The target is a KTSC domain-containing protein from Paraburkholderia.

Target sequence: METNHITLDSVESSQIGAIGHDPLTNTLAMQFKAKKDAPVYHYANVDAAMFEALKTAESVGKHFATHIKAFPQKYPCTRIPAPEVEV

Starting nanobody, numbered sequentially: QVQLQESGGGSVQAGGSLKLSCAASGRIYSLDSIGWFRQAPGQDREFVATIMPFDFAVYADSVKGRFTISRDNAKNTGYLQMNSLKPEDTAVYYCAADIEEPSRPGVLTWYWGQGTQVTVSS

Folding the sequences together gives this model.
Amino acid sequence: METNHITLDSVESSQIGAIGHDPLTNTLAMQFKAKKDAPVYHYANVDAAMFEALKTAESVGKHFATHIKAFPQKYPCTRIPAPEVEV
Amino acid sequence: QVQLQESGGGSVQAGGSLKLSCAASGRIYSLDSIGWFRQAPGQDREFVATIMPFDFAVYADSVKGRFTISRDNAKNTGYLQMNSLKPEDTAVYYCAADIEEPSRPGVLTWYWGQGTQVTVSS
Repeated sequence: METNHITLDSVESSQIGAIGHDPLTNTLAMQFKAKKDAPVYHYANVDAAMFEALKTAESVGKHFATHIKAFPQKYPCTRIPAPEVEV
Repeated sequence: QVQLQESGGGSVQAGGSLKLSCAASGRIYSLDSIGWFRQAPGQDREFVATIMPFDFAVYADSVKGRFTISRDNAKNTGYLQMNSLKPEDTAVYYCAADIEEPSRPGVLTWYWGQGTQVTVSS
């Protein structure tokens, strides 16, 4: 069910292409940097303070991995299906 | 059903090496990311390493330089090479993975393995 479209903004990172946040659901949206149509990942329980820390981190990729990905019970992940597979 | 199976645990002396494997079995369309976590008695489960899409690997500071995470996508298997082991590395090591199943394309489900004991004696 694709009920939450979260606006993604590009970031300067060698590993992450874009991030976004829905403060109503405390959902982080993240897209890896890829050559083509990377999927979007949603991480739950990411409040606004955590999102701001990620957005302003020296390395967005390292911060994400060590503060969010490292705690999957606290920040469970889902991958959002690509819109209309193969445009 | 999808299952994660760890192997390669055991006992070694300090300074030794072990290589853990985490094999995903069942109906799997893709294995998106693999993580390794560990839990010592009386402590919370802690992050060890993860390898994410596009060769994006990250390590906990306590293991960086000693442990190497890798994966073989053709085999749906992740690995953790553990070198220069210390007694404080003693723990149950768990693998975990985000897995896409063929019955639900585009949907990703988080799975945990059952854990494998690593004991490092001084």

All structures and binding changes here are computed predictions, not measurements.

What happens with isoleucine in place of the binder's Met52 and aspartate in place of Glu100? Met52 rests against the target's Phe32, Phe64 and Lys69, while Glu100 forms a salt bridge with target Arg79.

Prediction: This candidate is expected to bind worse than the start. Both new residues keep those partners, but binder Phe56 loses contact with target Phe32, which may explain the drop.

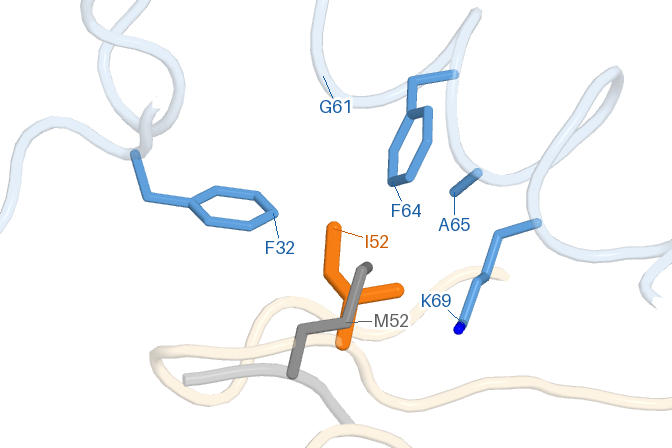
Isoleucine (orange) replaces Met52 (gray) near target Phe32, Phe64 and Lys69 (blue). In every panel, a dashed line is a polar contact in that particular model; the text counts only contacts that most of the models share.

What about glutamate in place of Asp98, which pairs with target Lys69?

Prediction: Modelled binding is about the same. The salt bridge survives, suggesting that either acid can reach the lysine. The start remains the running best.

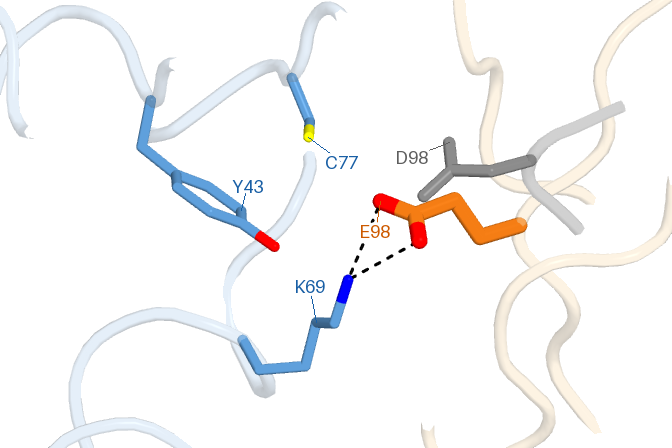
Glutamate replaces Asp98 near target Tyr43, Lys69 and Cys77.

What follows from proline in place of binder Asp32, tyrosine in place of Phe54 and lysine in place of Asp98? On the target, Asp32 hydrogen-bonds to Tyr41 and pairs with Arg79, Phe54 touches Phe32 and Ala34, and Asp98 pairs with Lys69.

Prediction: The set is expected to hurt binding greatly, and no reliable bound arrangement emerges. Proline may distort its loop and lysine may repel target Lys69, but neither effect is isolated.

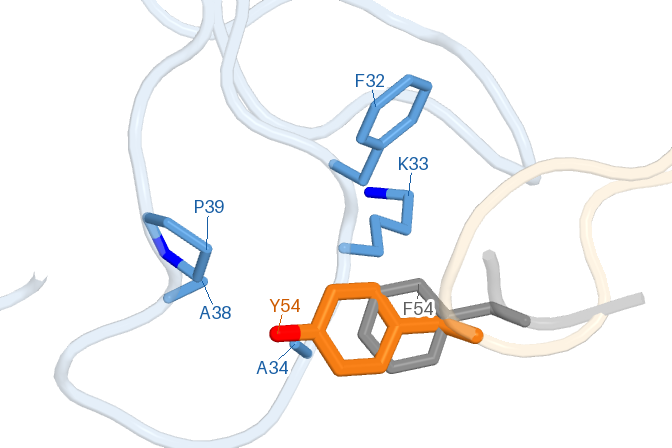
Tyrosine replaces Phe54 near target Phe32 and Ala34.

How does tyrosine in place of Phe54 fare alone, against the target's Phe32 and Ala34?

Prediction: The predicted effect is positive, and Tyr54 joins the running best. Its ring keeps the same partners, so the contacts do not explain what the hydroxyl adds. The previous loss probably stems from the other mutations.

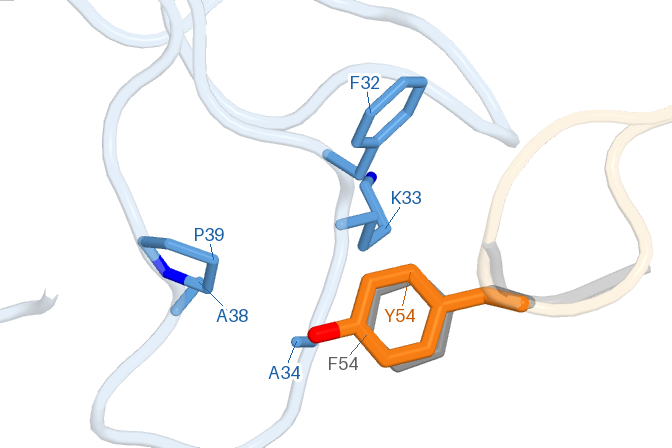
Tyrosine replaces Phe54 beside target Phe32, Ala34 and Pro39.

What comes of isoleucine in place of Val107, which has no stable contact with the target?

Prediction: Expected binding is essentially unchanged, so valine stays. Isoleucine finds no steady partner either, and a backbone hydrogen bond between binder Gly106 and target Arg79 disappears at no evident cost.

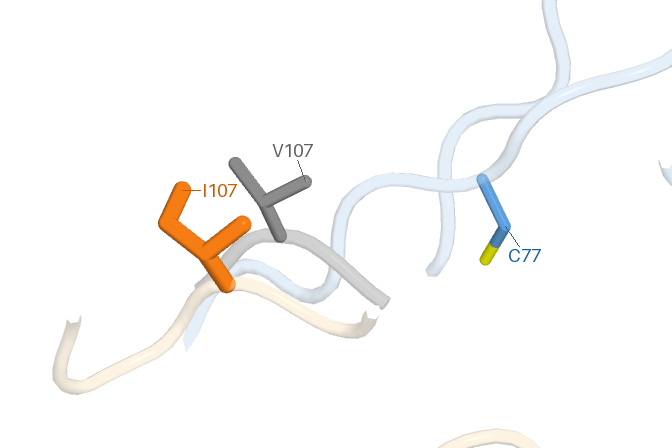
Isoleucine replaces Val107 near target Cys77.

What about isoleucine in place of Ala57 with proline in place of Trp110? Ala57 has no lasting target contact, while Trp110 lies against target Lys69 and Pro72.

Prediction: The pair is predicted to boost binding, and both are carried forward. Ile57 grazes target Gln15, Pro110 keeps only Pro72, and binder Phe47 leaves target Ala70. Contacts alone do not explain the gain; these more constrained residues may steady their loops.

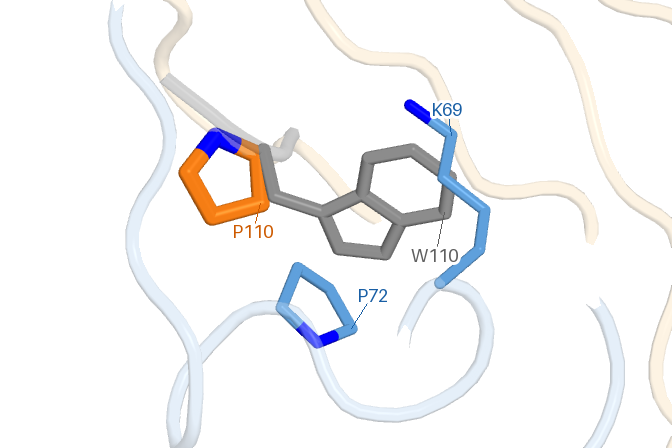
Proline replaces Trp110 near target Lys69 and Pro72.

What happens with glutamate in place of Ser30, phenylalanine in place of Tyr54 and valine in place of Leu108? On the target, Ser30 brushes Arg79, Tyr54 meets Phe32 and Ala34, and Leu108 touches Tyr41 and Cys77, sharing a backbone hydrogen bond with the latter.

Prediction: Predicted affinity is far lower than for the running best. Glu30 pairs with Arg79 and Phe54 adds target Ala38 and Pro39, but Val108 loses Tyr41 and the backbone bond. Those losses, along with giving up the favorable tyrosine, plausibly outweigh the new contacts.

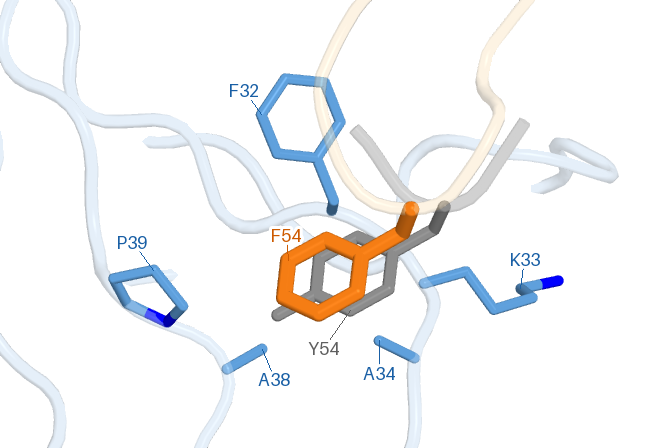
Phenylalanine replaces Tyr54 near target Phe32, Ala34, Ala38 and Pro39.

How about arginine in place of Asp98, isoleucine in place of Val107 and valine in place of Pro110? On the target, Asp98 pairs with Lys69, Val107 skims Cys77 and Thr78, and Pro110 meets Pro72.

Prediction: These mutations are predicted to diminish binding. Arg98 reaches target Pro72, Cys77 and the backbone of Tyr75, Ile107 has no stable partner, and Val110 keeps Pro72. One likely cost is trading a salt bridge for a positive charge beside Lys69.

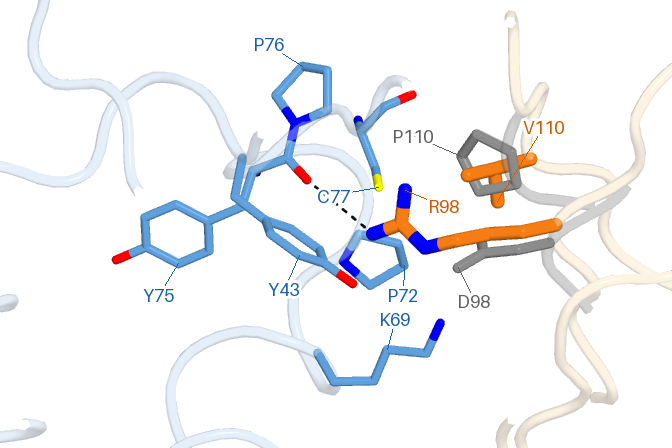
Arginine replaces Asp98 and valine replaces Pro110 near target Lys69, Pro72 and Cys77.

What does phenylalanine do in place of binder Asp32, the polar partner of target Tyr41 and Arg79?

Prediction: Computed binding stays level, so the mutation is not kept. The ring lies against target Phe32, Tyr41 and Lys69, while binder Met52 loses target Phe64. New nonpolar contact seems to offset the lost hydrogen bond and salt bridge.

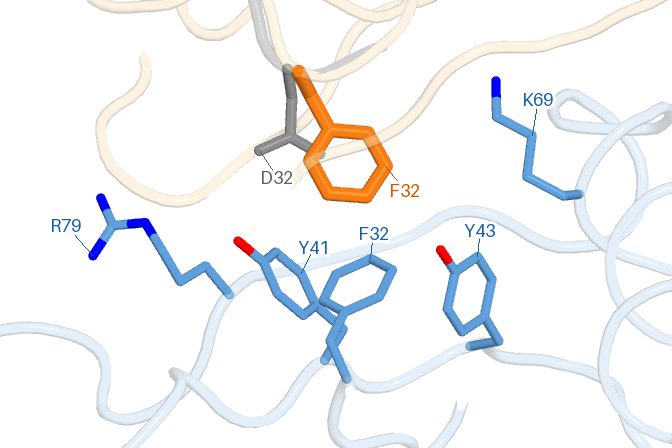
Phenylalanine replaces Asp32 near target Phe32, Tyr41 and Arg79.

What if phenylalanine in place of Asp32 comes with phenylalanine in place of Ser30 and arginine in place of Pro105? Asp32 engages target Tyr41 and Arg79, Ser30 just reaches Arg79, and Pro105 has no steady partner.

Prediction: Predicted affinity is higher, and all three enter the running best. Binder Phe32 contacts target Phe32 and Tyr41, Phe30 brushes Tyr41, and Met52 again loses target Phe64. Arg105 sits near the like-charged Arg79, so the contacts offer no clear explanation. Since the mutation at 32 is neutral alone, the gain presumably needs at least one companion.

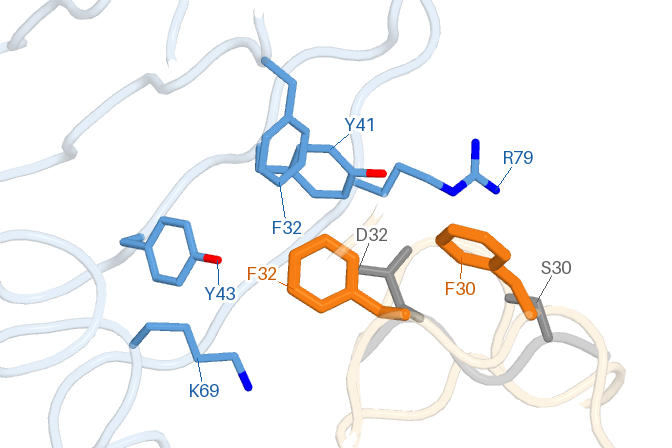
Phenylalanines replace Asp32 and Ser30 near target Phe32, Tyr41 and Arg79.

What about methionine in place of binder Phe32 and isoleucine in place of Val58? The ring touches target Phe32 and Tyr41, while the valine rests on Lys62 and Ala65 in a target helix.

Prediction: The predicted effect is negative. Ile58 adds target Gly61 and nearby binder residues gain contacts, but Met32 keeps only Tyr41. Losing the contact with target Phe32 may matter, although the two mutations cannot be separated.

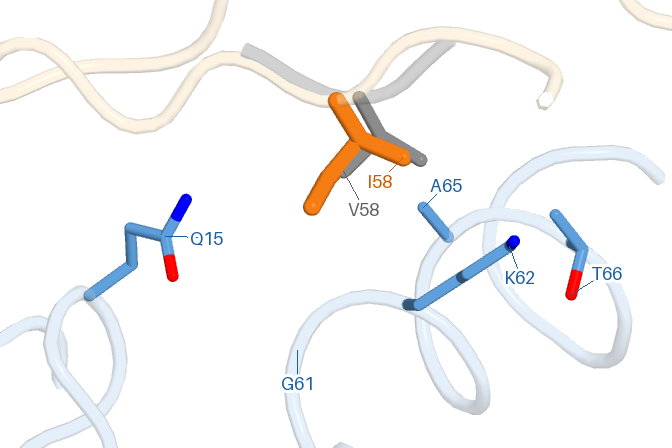
Isoleucine replaces Val58 near target Gly61, Lys62 and Ala65.

What follows from isoleucine in place of Asp55, proline in place of Phe56 and alanine in place of Leu108? On the target, Asp55 grazes Gln15, Phe56 covers Gln15, Ile16, Phe32 and Gly61, and Leu108 holds Tyr41 and Cys77.

Prediction: This candidate is predicted to bind far worse and cannot be placed on the target with confidence. Shrinking two well-packed hydrophobic side chains probably removes much of the interface, and proline may also reshape its loop.

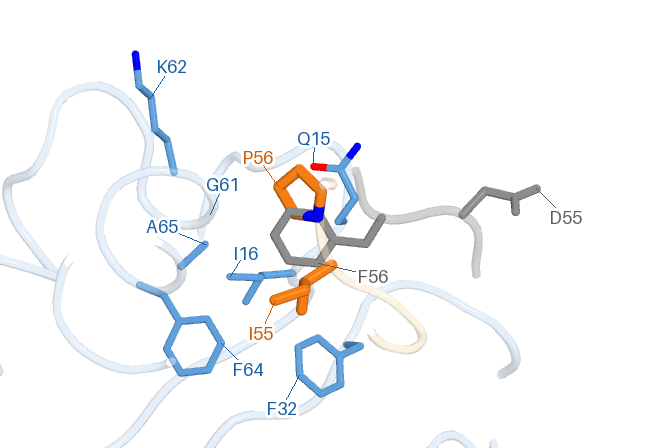
Proline replaces Phe56 and isoleucine replaces Asp55 near target Gln15, Ile16 and Phe32.

How does leucine fare in place of Pro110, which leans on target Pro72?

Prediction: It is predicted to diminish binding sharply. Leucine keeps Pro72 and adds target Gln73, and contacts with target Ala70 and Phe64 appear elsewhere, so lost packing is not the explanation. Proline's restricted backbone may hold the loop in a useful shape.

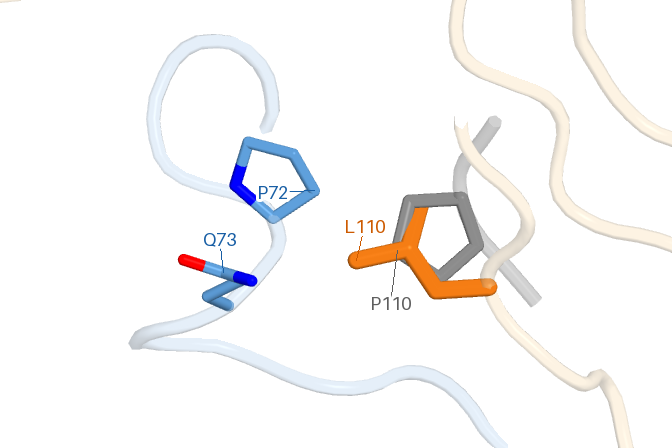
Leucine replaces Pro110 near target Pro72 and Gln73.

What about leucine in place of Gly106, whose backbone hydrogen-bonds to that of target Arg79?

Prediction: The predicted effect is neutral, and glycine stays. The bond persists and leucine reaches target Pro81, suggesting room for a side chain but little reward for one.

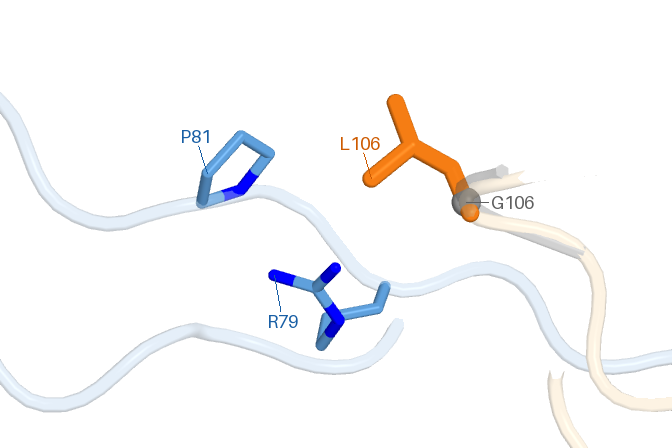
Leucine replaces Gly106 near target Arg79 and Pro81.

What happens with glutamate in place of Val58, which touches target Lys62 and Ala65?

Prediction: Predicted affinity hardly moves, so valine remains. Glutamate keeps both partners and adds target Gly61 but forms no salt bridge with Lys62, so its charge apparently goes unused.

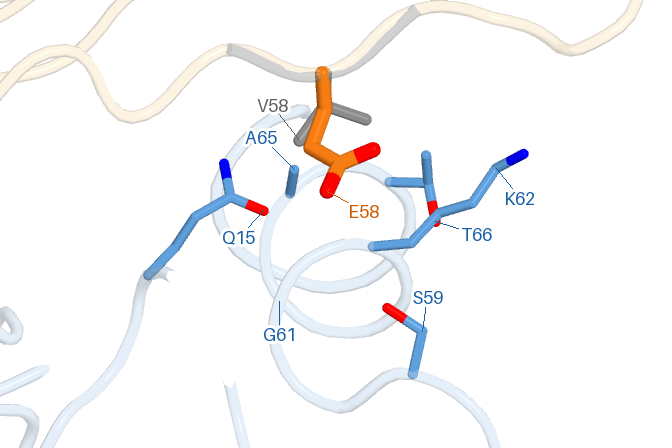
Glutamate replaces Val58 near target Gly61, Lys62 and Ala65.

What does tyrosine do in place of Pro53, which sits against target Phe32?

Prediction: It is expected to hurt binding. Tyrosine retains that contact, and binder Met52 and Ile57 gain others, so the cost may lie in loop shape.

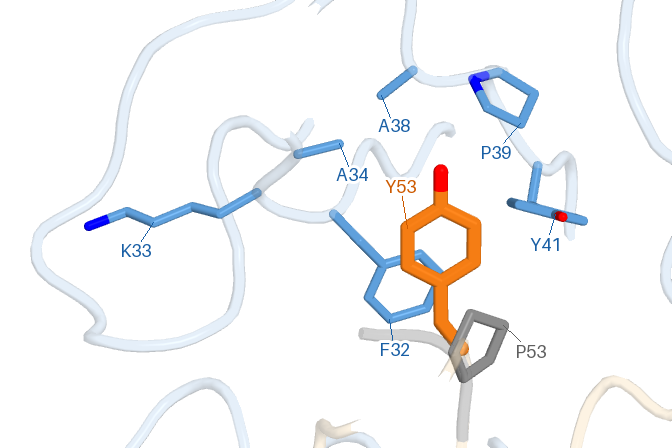
Tyrosine replaces Pro53 near target Phe32 and Tyr41.

The overall best carries Phe30, Phe32, Tyr54, Ile57, Arg105 and Pro110, and is predicted to bind far better than the start.

Final sequence: QVQLQESGGGSVQAGGSLKLSCAASGRIYFLFSIGWFRQAPGQDREFVATIMPYDFIVYADSVKGRFTISRDNAKNTGYLQMNSLKPEDTAVYYCAADIEEPSRRGVLTPYWGQGTQVTVSS

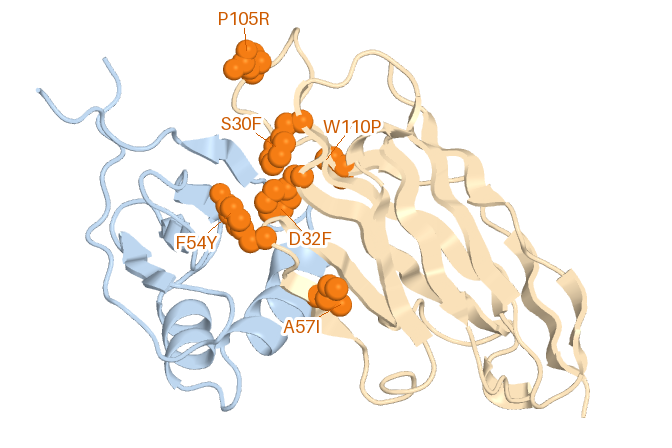
The final complex shows the target in pale blue, the binder in pale orange and the mutated side chains as orange spheres.

The predictions favor a binder that surrounds target Phe32 with largely nonpolar side chains: Met52, Pro53 and aromatic rings at 54 and 56, with tyrosine preferred at 54. Binder position 32 can meet target Tyr41 with aspartate or phenylalanine, the latter favored in combination with Phe30 and Arg105. The modelled interface also rests on acids at 98 and 100 facing target Lys69 and Arg79, Leu108 against target Tyr41 and Cys77, and Pro110 beside target Pro72. Binder positions 58, 106 and 107 tolerate some change.

The predictions argue against bulky replacements for Pro53 or Pro110, even when contacts increase. Less certainly, because these mutations come in groups, they also discourage a positive charge at 98 and smaller side chains at 56 or 108.